Designing a minibinder against a bacterial single-stranded DNA-binding protein

The target is a bacterial single-stranded DNA-binding protein, whose family coats and protects exposed DNA strands. Its sequence is: MLNKVMMTGRLTSEPVLTTEDDMRYCKFGIAVEQPKRRGIDTVGTDNFNCIAVEDNARAVNYLYSKGKQITFVGSLRKDANDSAVIVVEELHFSNKFTVKADVETGQIF

The starting binder is a helical, 75-residue minibinder: SKEKLRELKEALERLARSETEEEFRRNVEEAKRAAEKLDEEYQGNAEYIRRAFKKKDFDEVKFLARLLIKVIESQ

Predicted structure:
């Protein structure tokens, strides 16, 4: 059955890579701007809960932080509380990225 | 330029196929040299990969190489 979501938005929370039962995942919120309405000076946002798993979770953790723009294709699912969650299936990247810095703590090269 | 970016992509592809520590070492250095012809963001990413190699985290090296390849391809 068809179940596809295509989204661009900004992360509302820091994506943290978590390992549980041999599965890696990354939960994050996304803010998506609503269409501009005539006569209204402000743009509203819709907030959604997202999850990425395995390689997508590692990629989100490496490339994204709170406030950064993210574009992806995914599917709309329900979590254990019967709340909507968007599952990341395919990330679409910018031209350039910087992997989050790893602090060198005196390791000899 | 597109030629310099293609050179980096090809170096990363070789890096992702590495099997021995010597192959990893050689291919990490090739990726670094290719990234030096590009801007600071690519140079930083290649340096991050090199640091993962120094920690002998070869799975991480391969993952990061494949990730950067995907970033390049989506351009």
């Amino acid at each position: 059955m068809l179940n596809k979501v295509m989204m661009t938005g900004r992360l509302t929370s820091e994506p943290v890579l978590t390992t549980e039962d041999d599965m890696r995942y990354c939960k994050f919120g996304i803010a998506v701007e609503q269409p501009k309405r005539r006569g209204i000076d402000t743009v509203g946002t819709d907030n959604f809960n997202c999850i990425a798993v395995e390689d997508n979770a590692r990629a989100v953790n490496y490339l994204y932080s709170k406030g950064k723009q993210i574009t992806f294709v995914g599917s709309l699912r329900k979590d254990a509380n019967d709340s909507a969650v968007i599952v990341v299936e395919e990330l679409h990247f910018s031209n350039k990225f910087t992997v989050k810095a790893d602090v060198e703590t005196g390791q000899i090269f | 330029s597109k030629e310099k970016l293609r050179e980096l992509k090809e170096a990363l592809e070789r890096l992702a196929r590495s099997e021995t520590e010597e192959e990893f070492r050689r291919n990490v250095e090739e990726a670094k040299r290719a990234a030096e012809k590009l801007d600071e963001e690519y140079q930083g990413n290649a340096e991050y990969i090199r640091r993962a190699f120094k920690k002998k985290d070869f799975d991480e090296v391969k993952f990061l190489a494949r990730l950067l390849i995907k970033v390049i391809e989506s351009q």

The site combines a target helix bearing D55, R58, A59, Y62 and L63 with a loop bearing F93, K96 and F97. The binder meets it mainly through helices 3 and 4. All structures and outcomes here are computed predictions, with no measurements behind them. Each mutant is made from the best design so far, called the reference, and compared with it. Swaps always name binder residues.

Predicted engagement of the target by Y42K+R51Y+K54L+L67A wanes sharply. In the reference, L67 on helix 4 rests against target A59, L63 and F93, and R51 on helix 3 pairs with target E104. Alanine would underfill that hydrophobic patch and tyrosine would remove the charge pair, though the mutant has no reliable placement to confirm either.

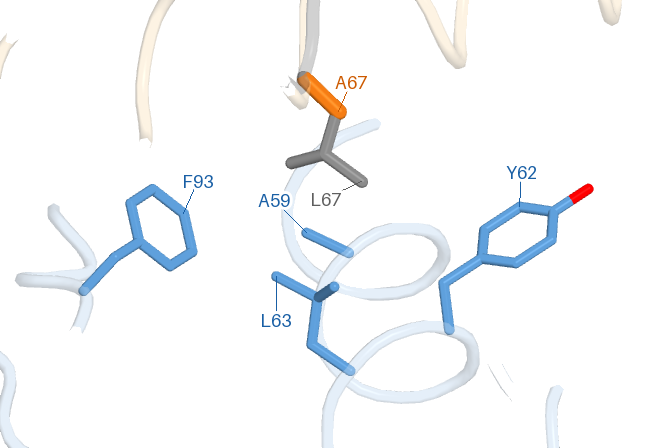
L67A overlaid on the reference complex near target A59, Y62, L63 and F93, with the old side chain gray, the new one orange and target residues blue. The close-ups each come from a single predicted structure, whose polar contacts are dashed; the discussion ignores those that don't recur across predictions.

E41R+F63M+L67E+Q75E pushes predicted binding far downward, leaving no dependable arrangement. On helix 4, it removes the F63 ring lying against target D55, R58 and Y62 and puts a charge at binder position 67. Burying glutamate in a hydrophobic patch is one plausible cost.

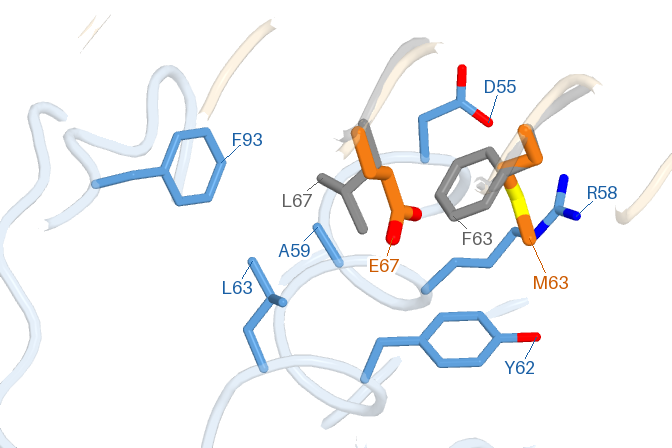
L67E and F63M overlaid on the reference complex near target D55, R58, Y62, L63 and F93.

With D39E+N45M+Y48R+F63H, the binder is expected to bind less readily. In the reference, N45 on helix 3 hydrogen-bonds to the target backbone at F97 and V99, while binder Y48 leans on target Y62 and V99. Replacing both Y48 and F63 with more polar residues may weaken packing, but the new contacts are uncertain.

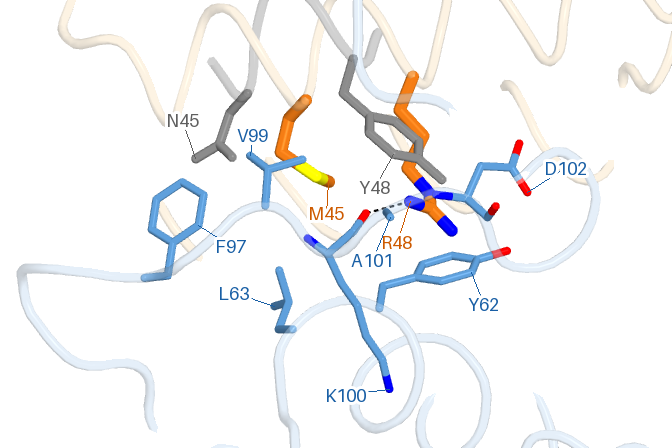
Y48R and N45M near target Y62, L63, F97 and V99.

The computed effect of K2R+R51K+A52L+L64Y is highly favorable, and this mutant becomes the reference. On helix 4, Y64 reaches target R58 as well as Y62. On helix 3, K51 gives up arginine's salt bridge to target E104 to lie against target Y62 and bond to its backbone. The binder's L52 backbone also bonds to that tyrosine, while R2 on helix 1 makes no lasting contact. The binder shifts, losing the salt bridge from its D39 to target K96. A closer embrace of target Y62 may explain the gain, though no swap is isolated.

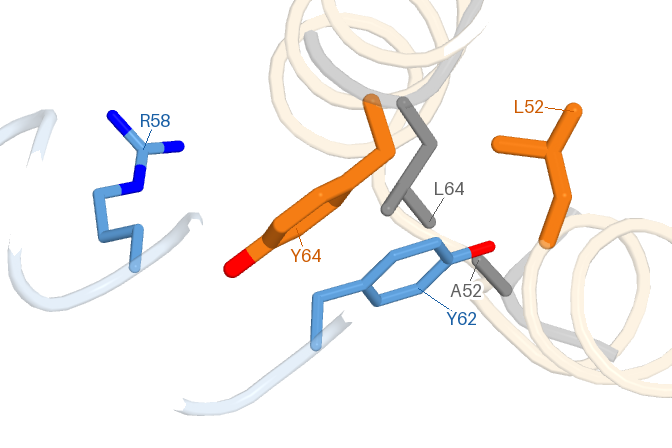
L64Y and A52L near target R58 and Y62, with the old binder overlaid on the new complex.

Here K51R+F63N greatly lowers predicted binding, and the binder's position becomes uncertain. Arginine keeps the charge but may fit target Y62 differently, while asparagine offers much less surface than phenylalanine to target D55 and R58.

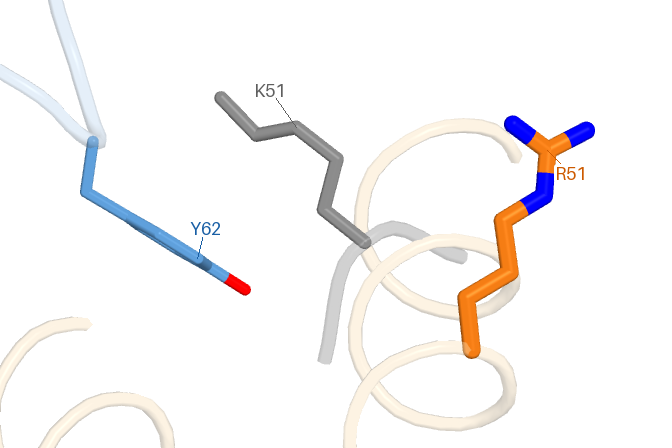
K51R overlaid on the reference complex beside target Y62.

The N45L mutant is modelled to engage the target more strongly than the reference, and replaces it. This helix 3 position touches target F97 before and after. Asparagine had already lost its bond to that residue's backbone, so a nonpolar partner for the ring probably fits better. The binder shifts, bringing its Y48 against target Y62 and drawing its L5 and Y42 off target F97.

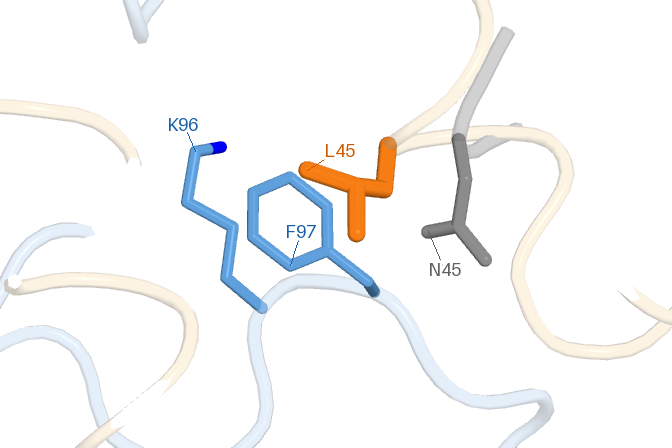
N45L near target K96 and F97.

Modelled engagement falls steeply with L52V. Valine keeps the backbone bond to target Y62 and even adds packing there, but the binder moves, and both its K51 hydrogen bond and its K55 contact with that tyrosine disappear. Valine branches close to the backbone and may sit less comfortably in helix 3.

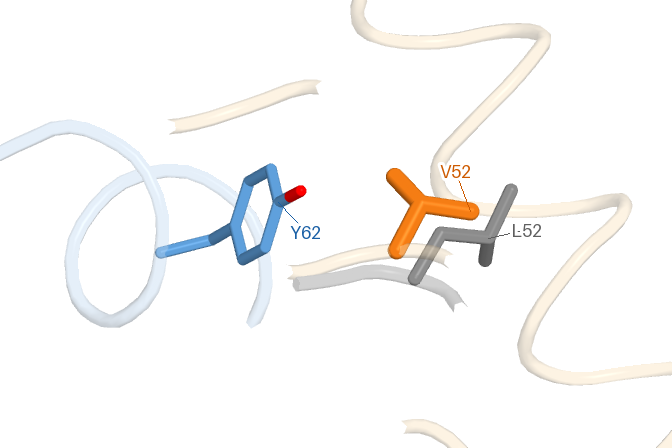
L52V beside target Y62.

A46K+I49M+K55S+Y64L pushes predicted binding downward. Serine in the binder's loop loses lysine's contact with target Y62, and binder L64 no longer reaches target R58. The binder shifts and its E60 loses a salt bridge to R58, while M49 on helix 3 only grazes target Y62. Thinner coverage of these two target residues is a likely cause.

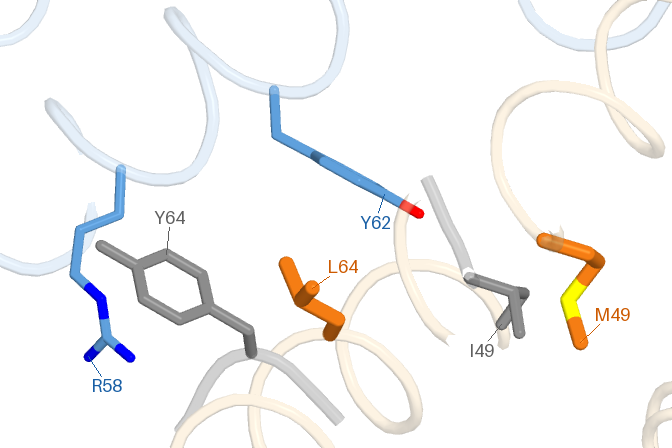
Y64L and I49M near target R58 and Y62.

With I69V, the binder is predicted to bind about as before. Neither side chain at this helix 4 position holds a contact with the target, and the swap is not carried forward.

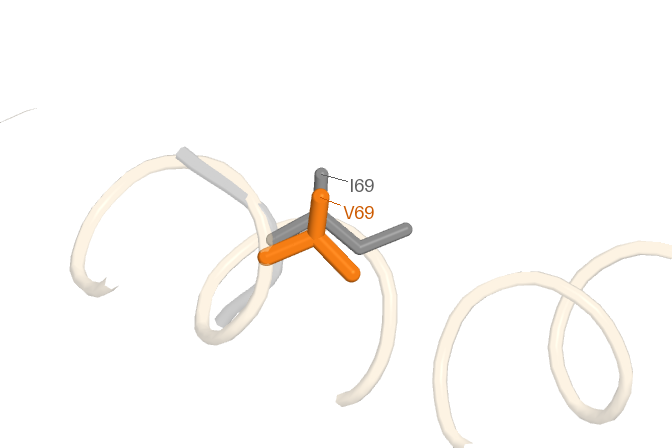
I69V, with no target residue near enough to draw.

The predicted effect of L45F+Y48L+F63E+Q75R is strongly unfavorable, with no trustworthy placement. In the reference, Y48 nestles among target Y62, L63 and F97 and hydrogen-bonds to target K96 and the L63 backbone. Leucine's side chain cannot make such bonds, and glutamate at binder position 63 may repel target D55.

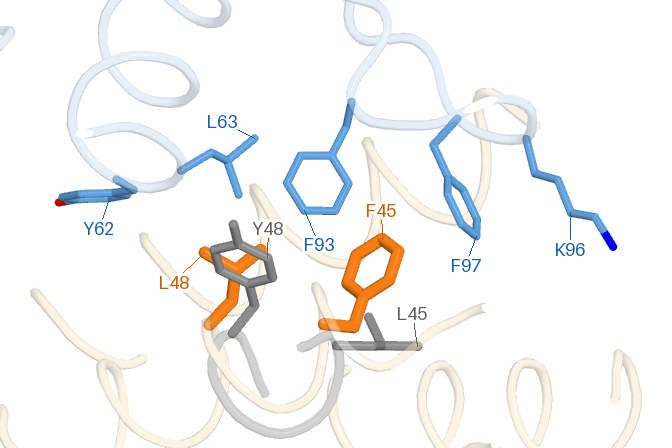
Y48L and L45F near target Y62, L63, F93, K96 and F97.

Here R2K+K55I+D59E+Y64L lowers computed binding substantially. Binder L64 again touches target Y62 without reaching R58, and loop residue 55 leaves that tyrosine for target F109. As the binder shifts, its K51 packing and L52 backbone bond go too, suggesting a loosened grip on target Y62.

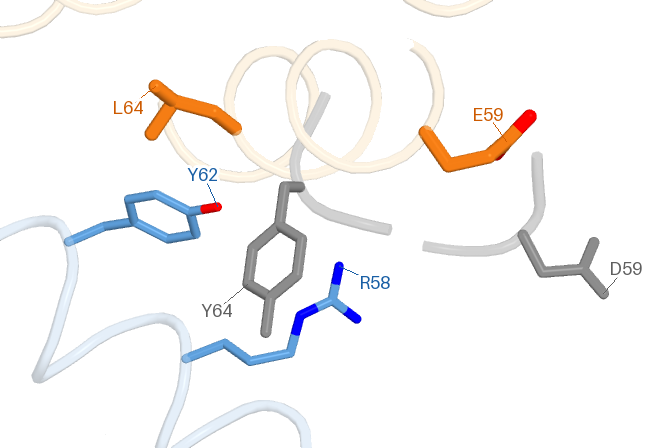
Y64L and D59E near target R58 and Y62.

The E41Q+Y48F mutant is expected to engage far less strongly than the reference, and cannot be placed reliably. Phenylalanine keeps the ring but lacks the hydroxyl for bonding to target K96 and the L63 backbone. That may matter, but so may the charge removed from the binder's loop at 41.

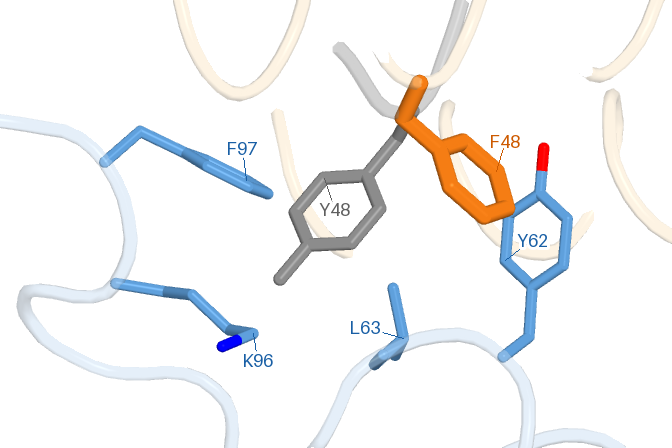
Y48F overlaid on the reference complex near target Y62, L63, K96 and F97.

Predicted engagement weakens with Y48R+L67V. Arginine preserves contacts with target Y62 and L63, but loses those with K96 and F97 and brings positive charge near target K68. The shorter valine no longer reaches target Y62 or F93. Repulsion and reduced packing could both contribute.

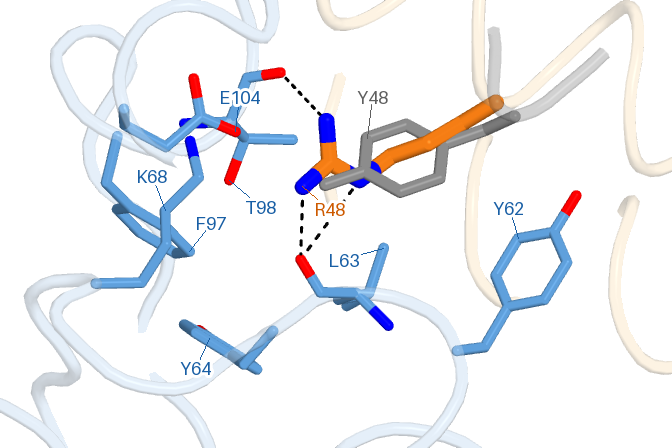
Y48R near target Y62, L63, K68 and F97.

L52Q+K70L drives modelled binding far downward and leaves the arrangement unresolved. In the reference, L52 bonds to target Y62 through its backbone, which glutamine could also do, and K70 on helix 4 only brushes target F93. These contacts do not explain the loss.

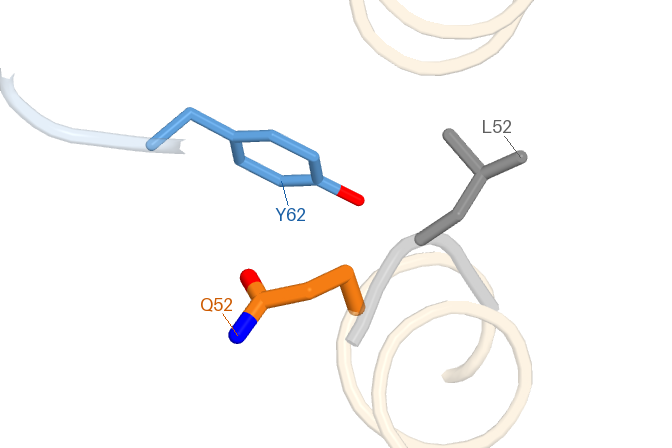
L52Q overlaid on the reference complex beside target Y62.

With G44E+F53E, the binder is predicted to bind more readily, and this becomes the reference. Glycine on helix 3 hardly reached target F97, whereas E44 lies against it and forms salt bridges with target K68 and K96. Binder position 53 has no lasting target contact either way. Charge pairing is the likelier explanation, although the swaps are not tested separately.

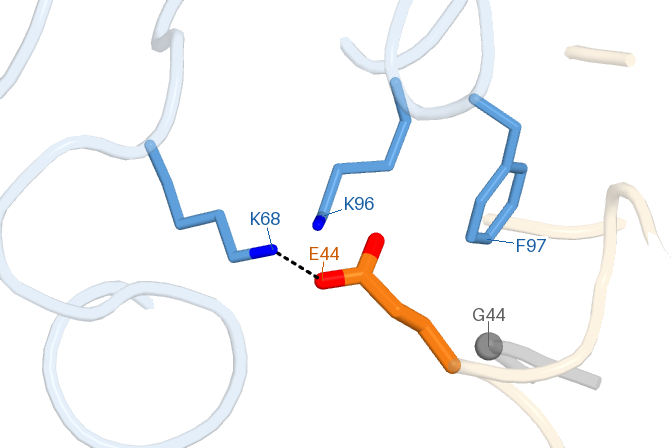
G44E near target K68, K96 and F97.

The computed effect of L45M+Y64E is very unfavorable. Methionine still meets target F97, but glutamate keeps only the contact with target Y62, losing R58 despite their opposite charges. The binder shifts and its E44 parts from target K68. This suggests that position 64 benefits more from a broad ring than from negative charge.

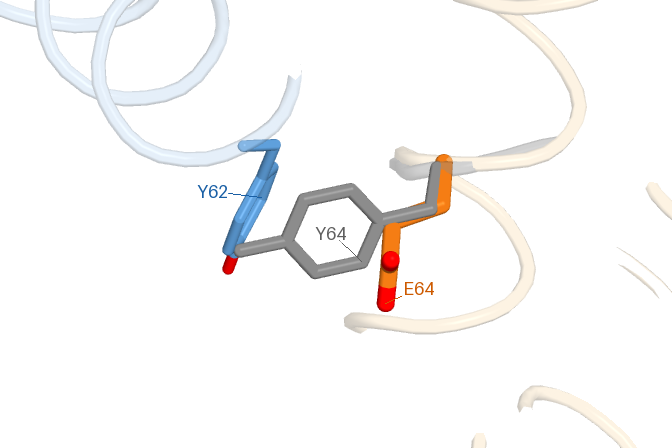
Y64E beside target Y62, with the old binder overlaid on the new complex.

Here E41K+L67Q+V71A+Q75R lowers predicted binding severely. On helix 4, Q67 retains only target A59 from leucine's patch, and A71 loses target L63. At the binder's end, R75 lacks glutamine's bond to the target F93 backbone. Eroded hydrophobic packing probably contributes.

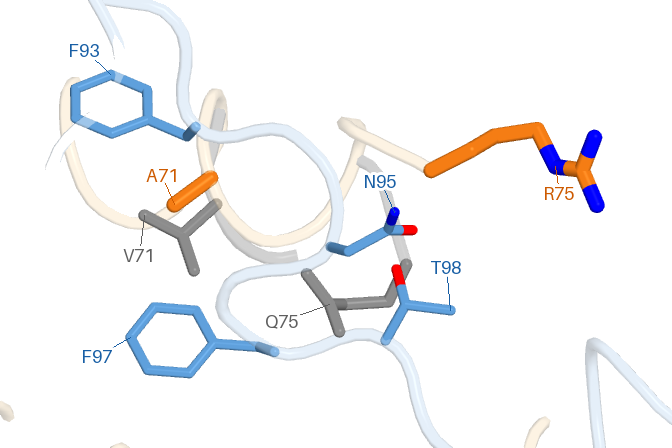
Q75R and V71A near target F93, N95, F97 and T98, with the old binder overlaid on the new complex.

The E41D+L52A+F63L+L67R mutant is modelled to engage much less strongly than the reference, with no settled placement. Arginine would bring charge into the patch of target A59, L63 and F93, and leucine may cover target D55 and R58 less well than phenylalanine.

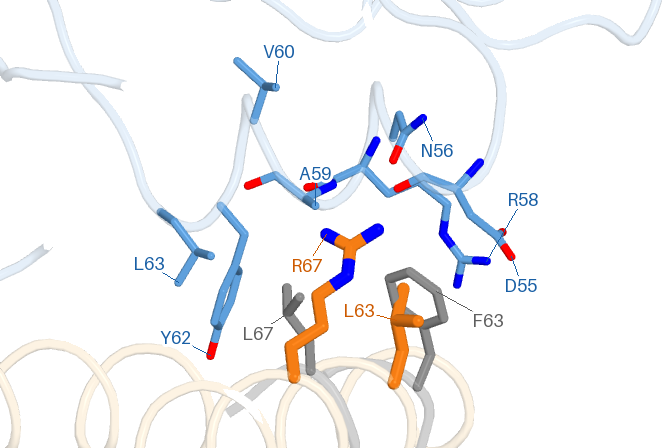
L67R and F63L overlaid on the reference complex near target D55, R58, A59, Y62 and L63.

Predicted engagement drops sharply with E41M. Glutamate in this binder loop only skims target F97, while methionine settles against it. Elsewhere, binder E44 loses target K68, and binder K51 and L52 lose their hydrogen bonds to target Y62. These losses seem to outweigh the new contact, though how the swap causes them is unclear.

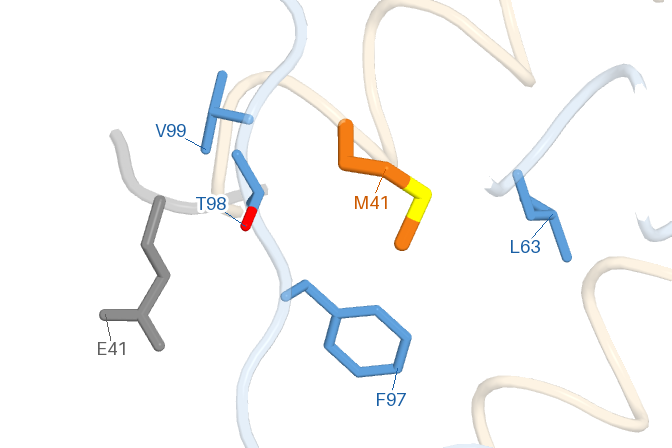
E41M near target L63, F97, T98 and V99, with the old binder overlaid on the new complex.

The best design overall carries K2R+G44E+N45L+R51K+A52L+F53E+L64Y. It has a confidently modelled interface and is predicted to bind far better than the starting binder. Its sequence is: SREKLRELKEALERLARSETEEEFRRNVEEAKRAAEKLDEEYQELAEYIRKLEKKKDFDEVKFYARLLIKVIESQ

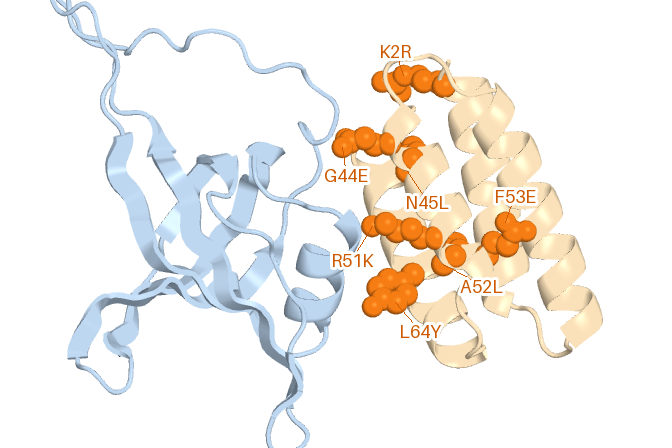
The final complex, with the target pale blue, the binder pale orange and side chains that differ from the start as orange spheres.

The predictions favor a binder that surrounds target Y62, using Y48, K51, L52, K55 and Y64. They favor nonpolar side chains at binder 67 and 71 over target L63 and F93, and leucine at 45 against target F97. Around this core, binder F63 and Y64 lay aromatic rings along target R58, binder E60 pairs with target R24 and R58, and an acid at binder 44 meets target K68 and K96. Much of this comes from combined swaps, and only N45L shows a gain on its own.

The clearest swaps to avoid are L52V and E41M, each of which adds a local contact while predicted binding falls steeply. Combined swaps also argue against small or polar residues at 67, against replacing Y48, F63 or Y64, and against placing positive charge near target K68.